Changing a nanobody one trial at a time against an arginine-rich protein surface

The target is an ArsR family transcriptional regulator from Microbacterium, and the sequence shown may be one domain of it. Proteins of this family typically bind DNA and switch genes off. Both the structures and the outcomes in these notes come from computer prediction; nothing here is a laboratory measurement.

Target sequence: MSAHEDKDESDDLVFKALASATRRRILDILKAESCSTGRLCEQFPDLDRTTVLQHLRVLERAELVTGRRVGRERRLALAPLPIKRIHDRWIGEYARAAVELLDSL

The binder is a nanobody, a single antibody domain that meets its target mainly through three loops, CDR1, CDR2 and CDR3.

Starting design: EVQLQESGGGLVQAGGSLRLSCAASGRTDSIDIMGWFRQAPGKEREFVAEILWGFGRTYYADSVKGRFTISRDNAKNTVYLQMNSLKPEDTAVYYCAAEDYSSDEFSYWGQGTQVTVSS

Co-folded model of the target and the binder:
Amino acid sequence: MSAHEDKDESDDLVFKALASATRRRILDILKAESCSTGRLCEQFPDLDRTTVLQHLRVLERAELVTGRRVGRERRLALAPLPIKRIHDRWIGEYARAAVELLDSL
Amino acid sequence: EVQLQESGGGLVQAGGSLRLSCAASGRTDSIDIMGWFRQAPGKEREFVAEILWGFGRTYYADSVKGRFTISRDNAKNTVYLQMNSLKPEDTAVYYCAAEDYSSDEFSYWGQGTQVTVSS
């Protein structure tokens, strides 16, 4: 698989992960404070633990969330570099194109 | 319930290699993470490595990075620990562990296998 195709697959995982209000809320929570899965589940009383775990694995596969083992317990944290990559490659460039379009009107 | 059986321990000279295996049986469809811990005499059990069962992401303790590799065979419900460049300080009982989807921590443990690294 070429390096270009690997980056497209990685970007697809990030966009897929971000396309859920639940997963975006998980990222906001972890942005403020790292925590365990159990602590995170308390923020989603309408979701069972298995559903929260499924969301977390989507985020972890996209490298938006990472885990660290402290003793026997796993602590979750935001990993923000894939968001910066998406911003630099996709969001910022399209914003510049929109500015250029407005200047030409 | 999940049962774990380790194998592959033994005596090896410093600089040598060993490969540990851990076979899981029982309710293996509930396994979320498998990993390895070790305990040297008089010390607390410490984390060595883990692998997320679904997509294979691995994590290592700093003391073993670059020397140990965790891997899996999902068809056999087995996790491996390849230990290279072994040092006397790696001497310990190595425990396989599993964490199911219902827990925040490793809750299933093997009986342990002794690894002894002679200088």
């Amino acid at each position: 698989m070429s390096a270009h195709e690997d980056k497209d697959e990685s970007d697809d995982l990030v966009f897929k992960a971000l396309a859920s209000a639940t997963r975006r809320r998980i990222l906001d929570i972890l942005k403020a404070e790292s925590c365990s899965t159990g602590r995170l589940c308390e923020q989603f009383p309408d979701l069972d633990r298995t559903t929260v775990l499924q969301h977390l694995r989507v985020l972890e596969r996209a490298e938006l969330v990472t885990g660290r083992r402290v003793g026997r317990e796993r602590r979750l944290a935001l990993a923000p570099l894939p968001i910066k990559r998406i911003h630099d490659r996709w969001i910022g460039e399209y914003a510049r194109a929109a500015v250029e379009l407005l200047d030409s009107l | 319930e999940v049962q774990l059986q380790e194998s592959g321990g033994g005596l090896v000279q410093a600089g040598g290699s060993l490969r540990l295996s851990c076979a899981a049986s029982g309710r293996t469809d509930s396994i979320d993470i498998m990993g390895w811990f070790r305990q040297a005499p008089g010390k607390e059990r410490e984390f060595v490595a883990e692998i997320l069962w679904g997509f294979g992401r691995t994590y290592y303790a700093d003391s073993v990075k670059g020397r140990f590799t965790i891997s899996r065979d999902n068809a056999k419900n087995t996790v491996y620990l390849q230990m290279n460049s072994l040092k006397p300080e790696d001497t310990a009982v190595y425990y396989c562990a599993a964490e199911d989807y219902s827990s925040d921590e490793f809750s299933y443990w093997g009986q342990g296998t002794q690894v002894t690294v002679s200088s």

Residues are numbered sequentially along each chain as shown, not by an antibody scheme. A change such as I33Q replaces isoleucine 33 of the binder with glutamine. Each trial is compared with the incumbent, the best design so far.

In the starting model, the nanobody sits on a target surface rich in arginine, made of helix residues (Arg49, Leu53, Arg57, Glu60, Arg61), strand residues (Arg69, Glu73, Arg74) and the loop residue Arg72. Binder acids answer several of these arginines: Asp32 pairs with Arg57, Glu50 with Arg69 and Arg74, Glu99 with Arg69, and Asp104 with Arg49. Around them, Ile33 touches Arg74, Leu52 and Phe55 cover Arg57 and Glu60, and Phe47 and Phe106 rest on Arg69. The CDR3 backbone adds hydrogen bonds to Arg49, Arg72 and Arg74.

Trial 1. The change is I33Q, in CDR1. Predicted binding is far weaker, and the starting design stays the incumbent. In the incumbent, Ile33 lays its greasy side chain against target Arg74. With Gln33 the model finds no placement it can trust, so no new contacts can be read. A likely reason is that a polar amide is a poor substitute for a hydrophobic side chain at this spot.

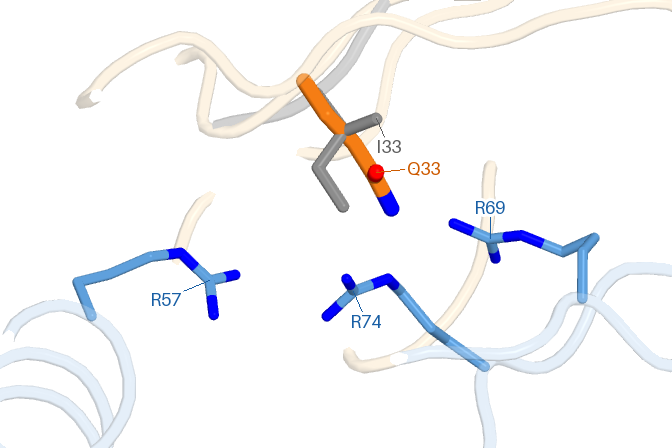
I33Q, with the old side chain in gray, the new one in orange and target residues Arg57, Arg69 and Arg74 in blue; the variant is laid onto the earlier design's pose. Here and below, any dashes link polar atoms that lie close in one sampled model; the text goes by what most predictions agree on, which may be fewer bonds.

Trial 2. The change is E99L, in CDR3. It gives a much poorer predicted binder, so the incumbent is unchanged. Glu99 forms a salt bridge with target Arg69. Leucine can neither carry a charge nor form a hydrogen bond through its side chain, which probably leaves Arg69 without a partner here. The model again offers no reliable placement, so the fate of the neighboring contacts is unknown.

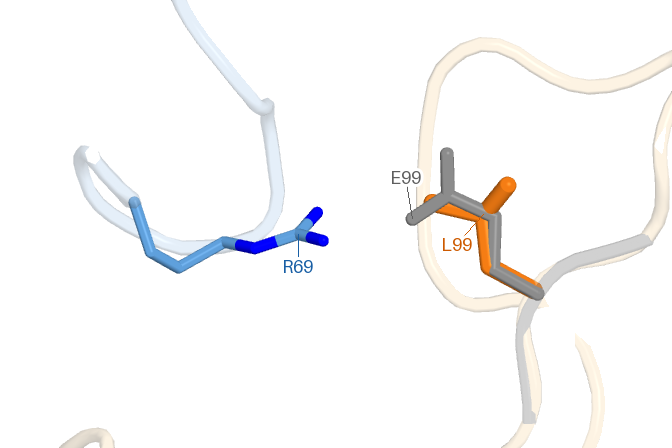
E99L beside target Arg69, with the variant laid onto the earlier design's pose.

Trial 3. The change is D104N, in CDR3. The modelled interface deteriorates, plainly though not drastically, and the incumbent stands. Asp104 is busy: it has a salt bridge with target Arg49, a side-chain hydrogen bond to the backbone of Gly38, and a backbone-to-backbone hydrogen bond with Arg74. Asn104 keeps a hydrogen bond to Arg49 and touches Thr37 and Gly38, but the salt bridge and the Arg74 pairing are gone. Ile33 also loses its contact with Arg74. The lost negative charge is the likely cost, even though Asp104 sits close to the like-charged Glu73.

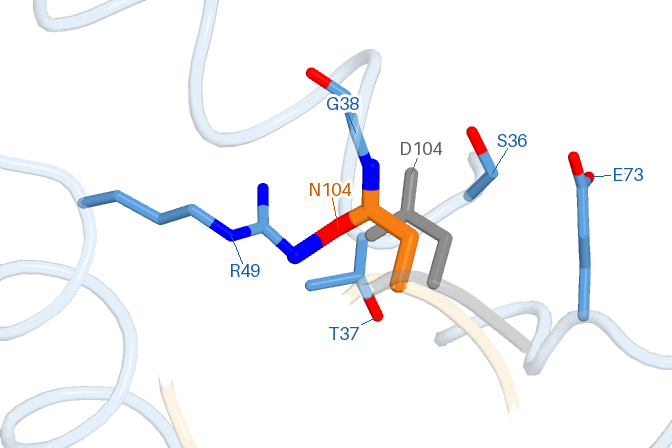
D104N, drawn with target residues Ser36, Thr37, Gly38, Arg49 and Glu73.

Trial 4. Three changes arrive together: D32E in CDR1, and S103E and D104H in CDR3. The combination is computed to be strongly unfavorable, and the incumbent remains. Before the changes, Asp32 pairs with target Arg57, the backbone of Ser103 hydrogen-bonds to Arg49, and Asp104 makes its salt bridge with Arg49. Afterward no dependable pose emerges. Replacing the acid at 104 with histidine may contribute, but the three changes cannot be separated.

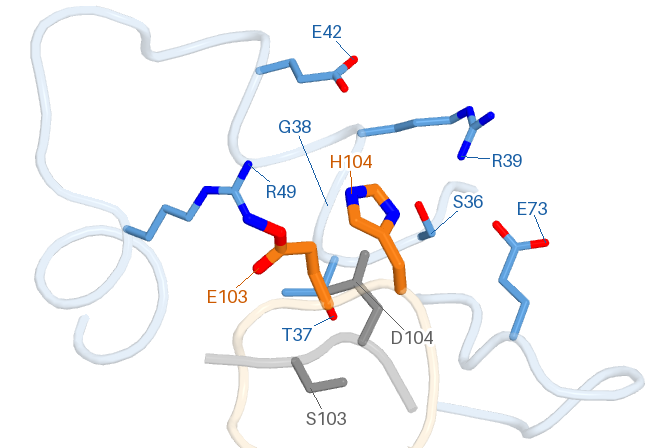
D104H and S103E, drawn with target residues Ser36, Thr37, Gly38, Arg39, Glu42, Arg49 and Glu73.

Trial 5. The change is S102T, in CDR3. The modelled interface improves, and the design with Thr102 becomes the incumbent. The residue itself explains little, since both Ser102 and Thr102 only graze target Arg49. The visible gains lie elsewhere: Glu50 now also rests against Arg69, and Asp104 picks up a hydrogen bond and closer contact with Ser36. Perhaps the slightly larger threonine shifts the loop a little, but the contacts do not show how.

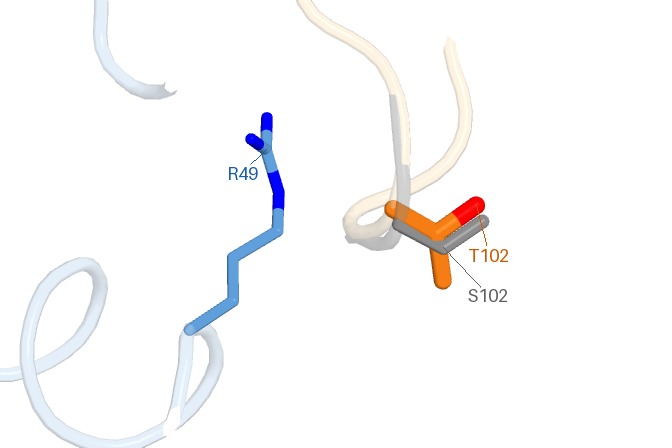
S102T beside target Arg49.

Trial 6. The change is S103F, next door in CDR3. Predicted affinity is much lower, and the incumbent with Thr102 is kept. The hydrogen bond from the backbone of residue 103 to target Arg49 survives, as it can with any side chain. What disappears is around it: the contact of Ile33 with Arg74, that of Glu50 with Arg69, and the hydrogen bond between Asp104 and Ser36. The bulk of phenylalanine probably disturbs the fit of its neighbors.

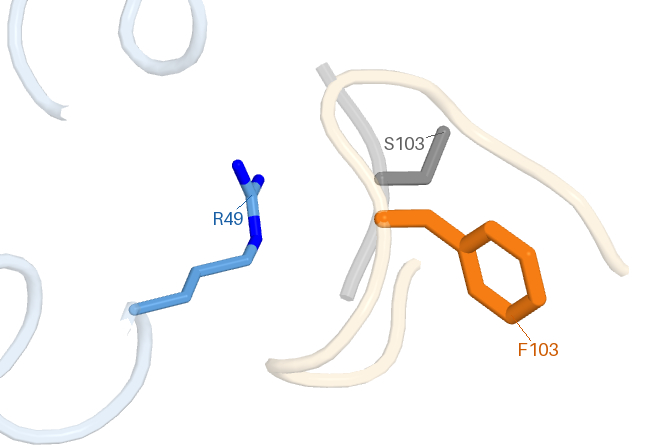
S103F beside target Arg49.

Trial 7. Three changes are made at once: G54S and T58A in CDR2, and E99Q in CDR3. Together they make a better predicted binder, and all three are carried forward in the new incumbent. Gly54 and Thr58 have no steady contact with the target; Ser54 then just reaches Arg57, while Ala58 still has none. Gln99 replaces the salt bridge to Arg69 with a hydrogen bond. Some contacts are lost, including the backbone pairing of Phe106 with Arg72 and the contact of Trp109 with Arg72. The contact list therefore does not explain the gain, and no single change can claim it.

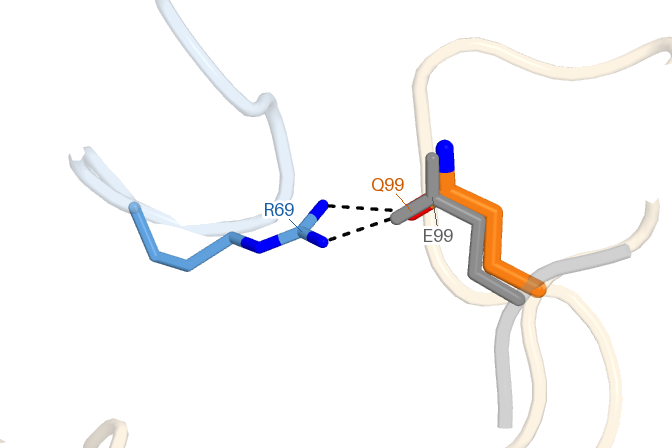
E99Q beside target Arg69.

Trial 8. The change is L52K, in CDR2. Predicted binding is far weaker, and the incumbent holds. Leu52 lies against target Arg57 and Glu60, offering a hydrophobic surface to both. Lysine brings a positive charge next to Arg57, which is a plausible source of trouble, although Glu60 is also near. No pose is predicted with confidence, so whether Lys52 reaches Glu60 cannot be said.

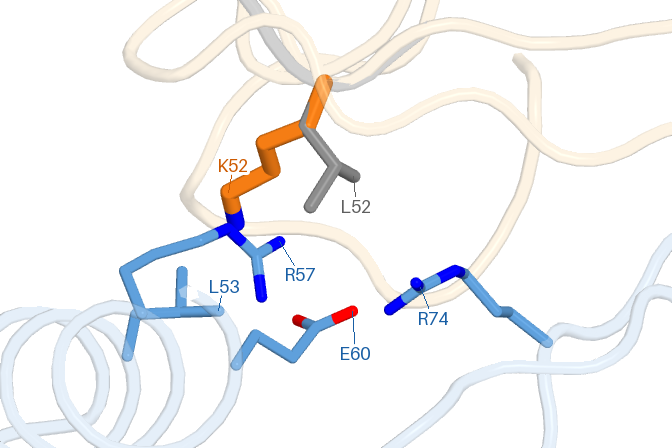
L52K, drawn with target residues Leu53, Arg57, Glu60 and Arg74, the variant laid onto the earlier design's pose.

Trial 9. The changes are E50Q and R57T in CDR2, with Y101K in CDR3. The set is computed to be strongly unfavorable, leaving the incumbent in place. Glu50 has salt bridges with target Arg69 and Arg74, the side chain of the binder's Arg57 hydrogen-bonds to the backbone of Glu60, and the backbone of Tyr101 hydrogen-bonds to Arg49. The variant has no trustworthy pose. Trading an acid for a neutral residue and adding a lysine both make the binder less suited to an arginine-rich surface, but the trial does not say which change matters most.

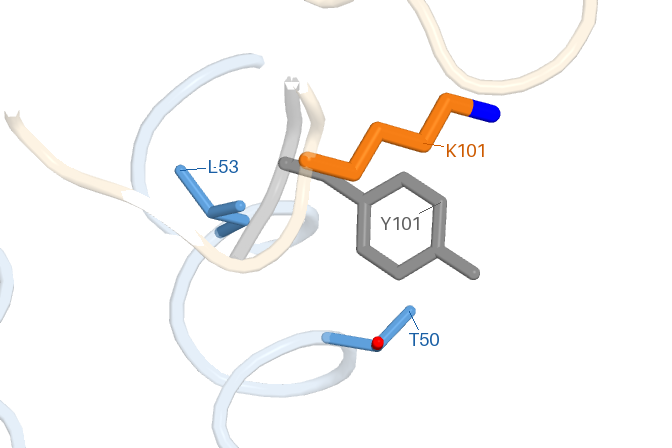
Y101K, drawn with target residues Thr50 and Leu53, the variant laid onto the earlier design's pose.

Trial 10. Three changes come together: I33F in CDR1, Y59W in CDR2 and T102G in CDR3. The modelled interface deteriorates sharply, and the incumbent is retained. The nanobody now adopts a different pose. Phe33 leaves target Arg74 for Arg61, Trp59 gives up the hydrogen bond of Tyr59 to Glu60 and lies on Leu13 and Arg61, and Gly102 has no steady contact. Larger aromatic rings at 33 and 59 may not fit the original arrangement, but the three effects remain entangled.

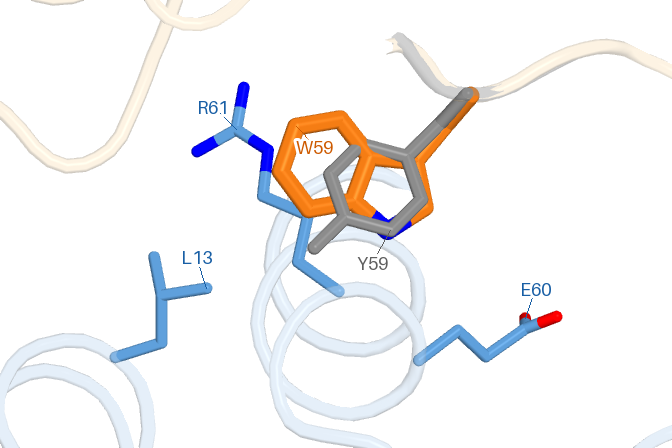
Y59W, drawn with target residues Leu13, Glu60 and Arg61, the old binder laid onto the new pose.

Trial 11. The changes are L52D in CDR2, and Q99R and E105L in CDR3. This is a much poorer predicted binder, and the incumbent does not move. Leu52 covers target Arg57 and Glu60, Gln99 hydrogen-bonds to Arg69, and Glu105 rests on Arg72. Arg99 would set one positive charge against another at Arg69, a likely handicap. With no reliable pose and three changes, the blame cannot be divided.

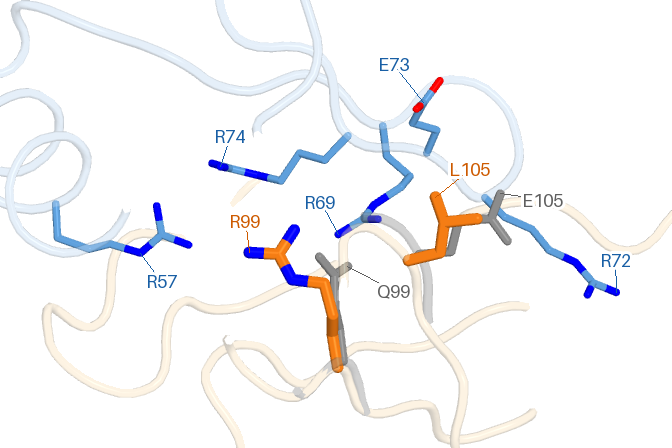
E105L and Q99R, drawn with target residues Arg57, Arg69, Arg72, Glu73 and Arg74, the variant laid onto the earlier design's pose.

Trial 12. The change is D104Y, in CDR3. Predicted affinity is much lower, so the incumbent continues. Asp104 holds a salt bridge with target Arg49 and a side-chain hydrogen bond to the backbone of Gly38. Tyrosine is far larger and lacks the negative charge, so it probably can replace neither the fit nor the pairing. The model does not commit to a pose.

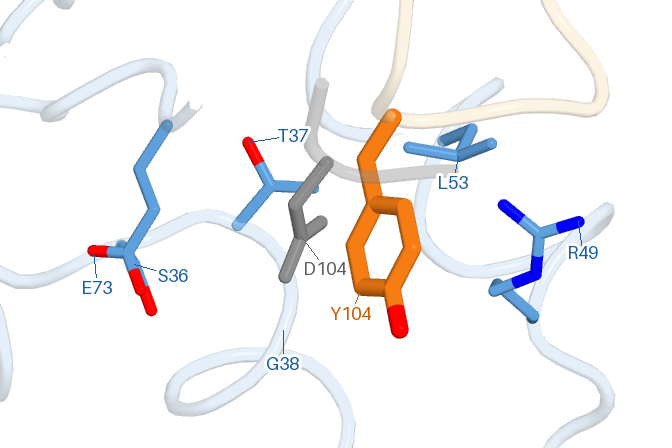
D104Y, drawn with target residues Ser36, Thr37, Gly38, Arg49, Leu53 and Glu73.

Trial 13. The change is I33V, in CDR1. Predicted binding is far weaker, and the incumbent is unchanged. Valine is also hydrophobic, only slightly smaller than isoleucine. Yet the contact with target Arg74 is lost, and Val33 merely brushes Arg57 and Arg69. The shorter side chain may no longer fill the space, though the size of the drop is more than this one contact readily explains.

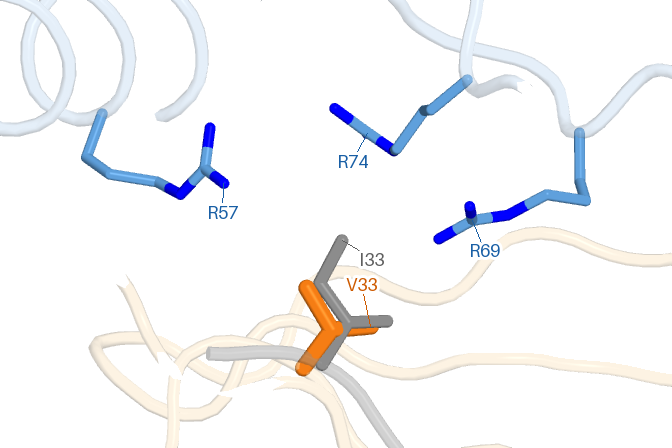
I33V, drawn with target residues Arg57, Arg69 and Arg74.

Trial 14. The change is I33E, at the same CDR1 position. It is computed to be strongly unfavorable, and Ile33 stays in the incumbent. An acid beside target Arg57, Arg69 and Arg74 might look promising on charge alone. The prediction gives no dependable pose, however, and the contact of Ile33 with Arg74 has no confirmed replacement. The likely lesson is that this position needs a hydrophobic side chain more than another charge.

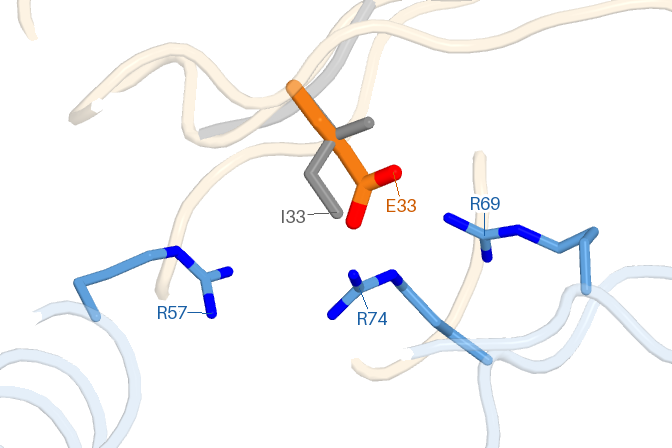
I33E, drawn with target residues Arg57, Arg69 and Arg74, the variant laid onto the earlier design's pose.

Trial 15. The changes are D32N in CDR1, Y59W in CDR2 and E105Q in CDR3. The modelled interface deteriorates sharply, and the incumbent is kept. Asp32 has a salt bridge with target Arg57, Tyr59 a hydrogen bond to Glu60, and Glu105 a contact with Arg72. Two of the changes remove negative charge facing arginines, which probably hurts. No pose can be trusted, and the share of each change is unknown.

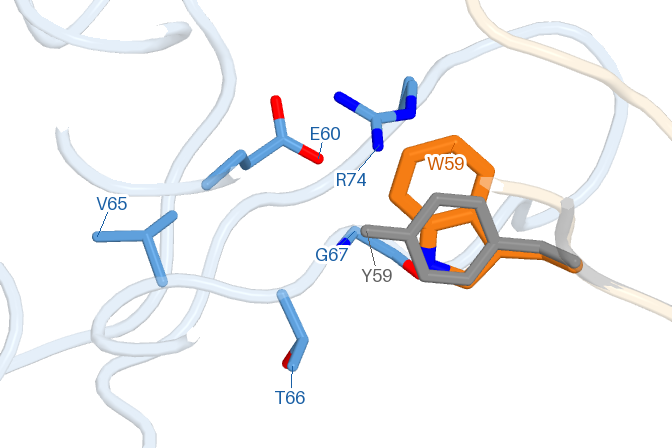
Y59W, drawn with target residues Glu60, Val65, Thr66, Gly67 and Arg74, the variant laid onto the earlier design's pose.

Trial 16. The change is F106I, in CDR3. The result is a better predicted binder, and Ile106 enters the incumbent. Phe106 rests on target Arg69; Ile106 does so too, and also reaches Arg72, with which its backbone now pairs. Elsewhere, Phe37 touches Arg69, the side chain of the binder's Arg57 gains a hydrogen bond to the backbone of Val65, and Tyr59 meets Thr66. The smaller, still hydrophobic side chain may let the strands approach more comfortably.

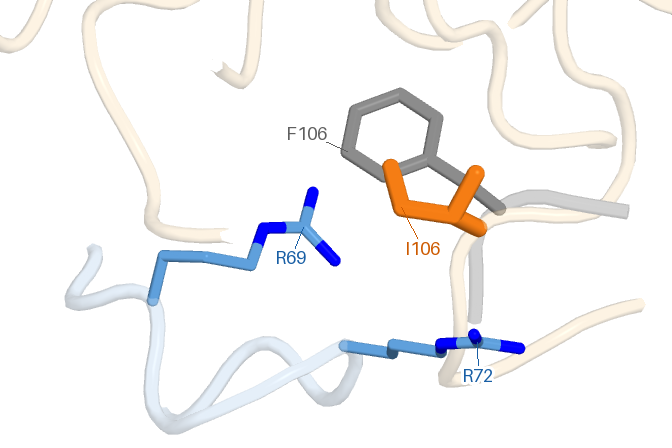
F106I, drawn with target residues Arg69 and Arg72.

The last incumbent is the overall best. It carries G54S, T58A, E99Q, S102T and F106I, and its predicted binding is far stronger than that of the starting design.

Final design: EVQLQESGGGLVQAGGSLRLSCAASGRTDSIDIMGWFRQAPGKEREFVAEILWSFGRAYYADSVKGRFTISRDNAKNTVYLQMNSLKPEDTAVYYCAAQDYTSDEISYWGQGTQVTVSS

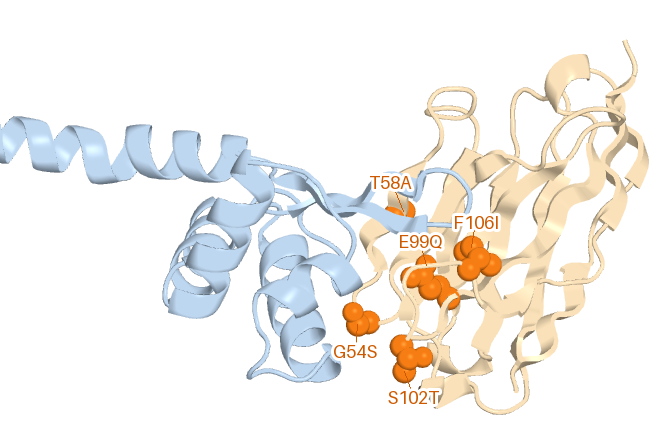
The whole final complex, with the target in pale blue, the binder in pale orange and the side chains that differ from the start as orange spheres.

What this target wants from a binder

The predictions favor a binder that meets the arginines with well-placed acids and fills the space between them with fitted hydrophobic side chains.

At 104, keep aspartate, which faces Arg49: asparagine is worse and tyrosine much worse, each tested alone. Acids at 32 and 50, facing Arg57 and Arg69 with Arg74, also look valuable, but their replacements were tried only in combinations. The same doubt covers Glu105, beside Arg72 and Glu73.

At 33, keep isoleucine. Glutamine, valine and glutamate each fail badly alone, and phenylalanine fails in company. At 52, leucine suits Arg57 and Glu60; lysine fails alone, and aspartate fails within a set. At 106, isoleucine is favored over phenylalanine.

At 99, the side chain should be able to bond with Arg69. Glutamate and glutamine both appear in good designs, while leucine fails alone and arginine fails within a set. Tyr59 bonds with Glu60 and Gly67 in the final model, and tryptophan there appears only in failing combinations.

At 102, threonine is favored over serine, for reasons the contacts leave open. At 103, keep the side chain small: the backbone makes the bond to Arg49, and phenylalanine is strongly disfavored. Phe47, Phe55 and Trp109 also touch the target, but were never varied.

Avoid adding positive charge opposite the arginines, removing the acid at 104, or putting bulk into the tight part of CDR3. Finally, do not judge a change by counting contacts alone, since trial 7 improves the prediction while losing several.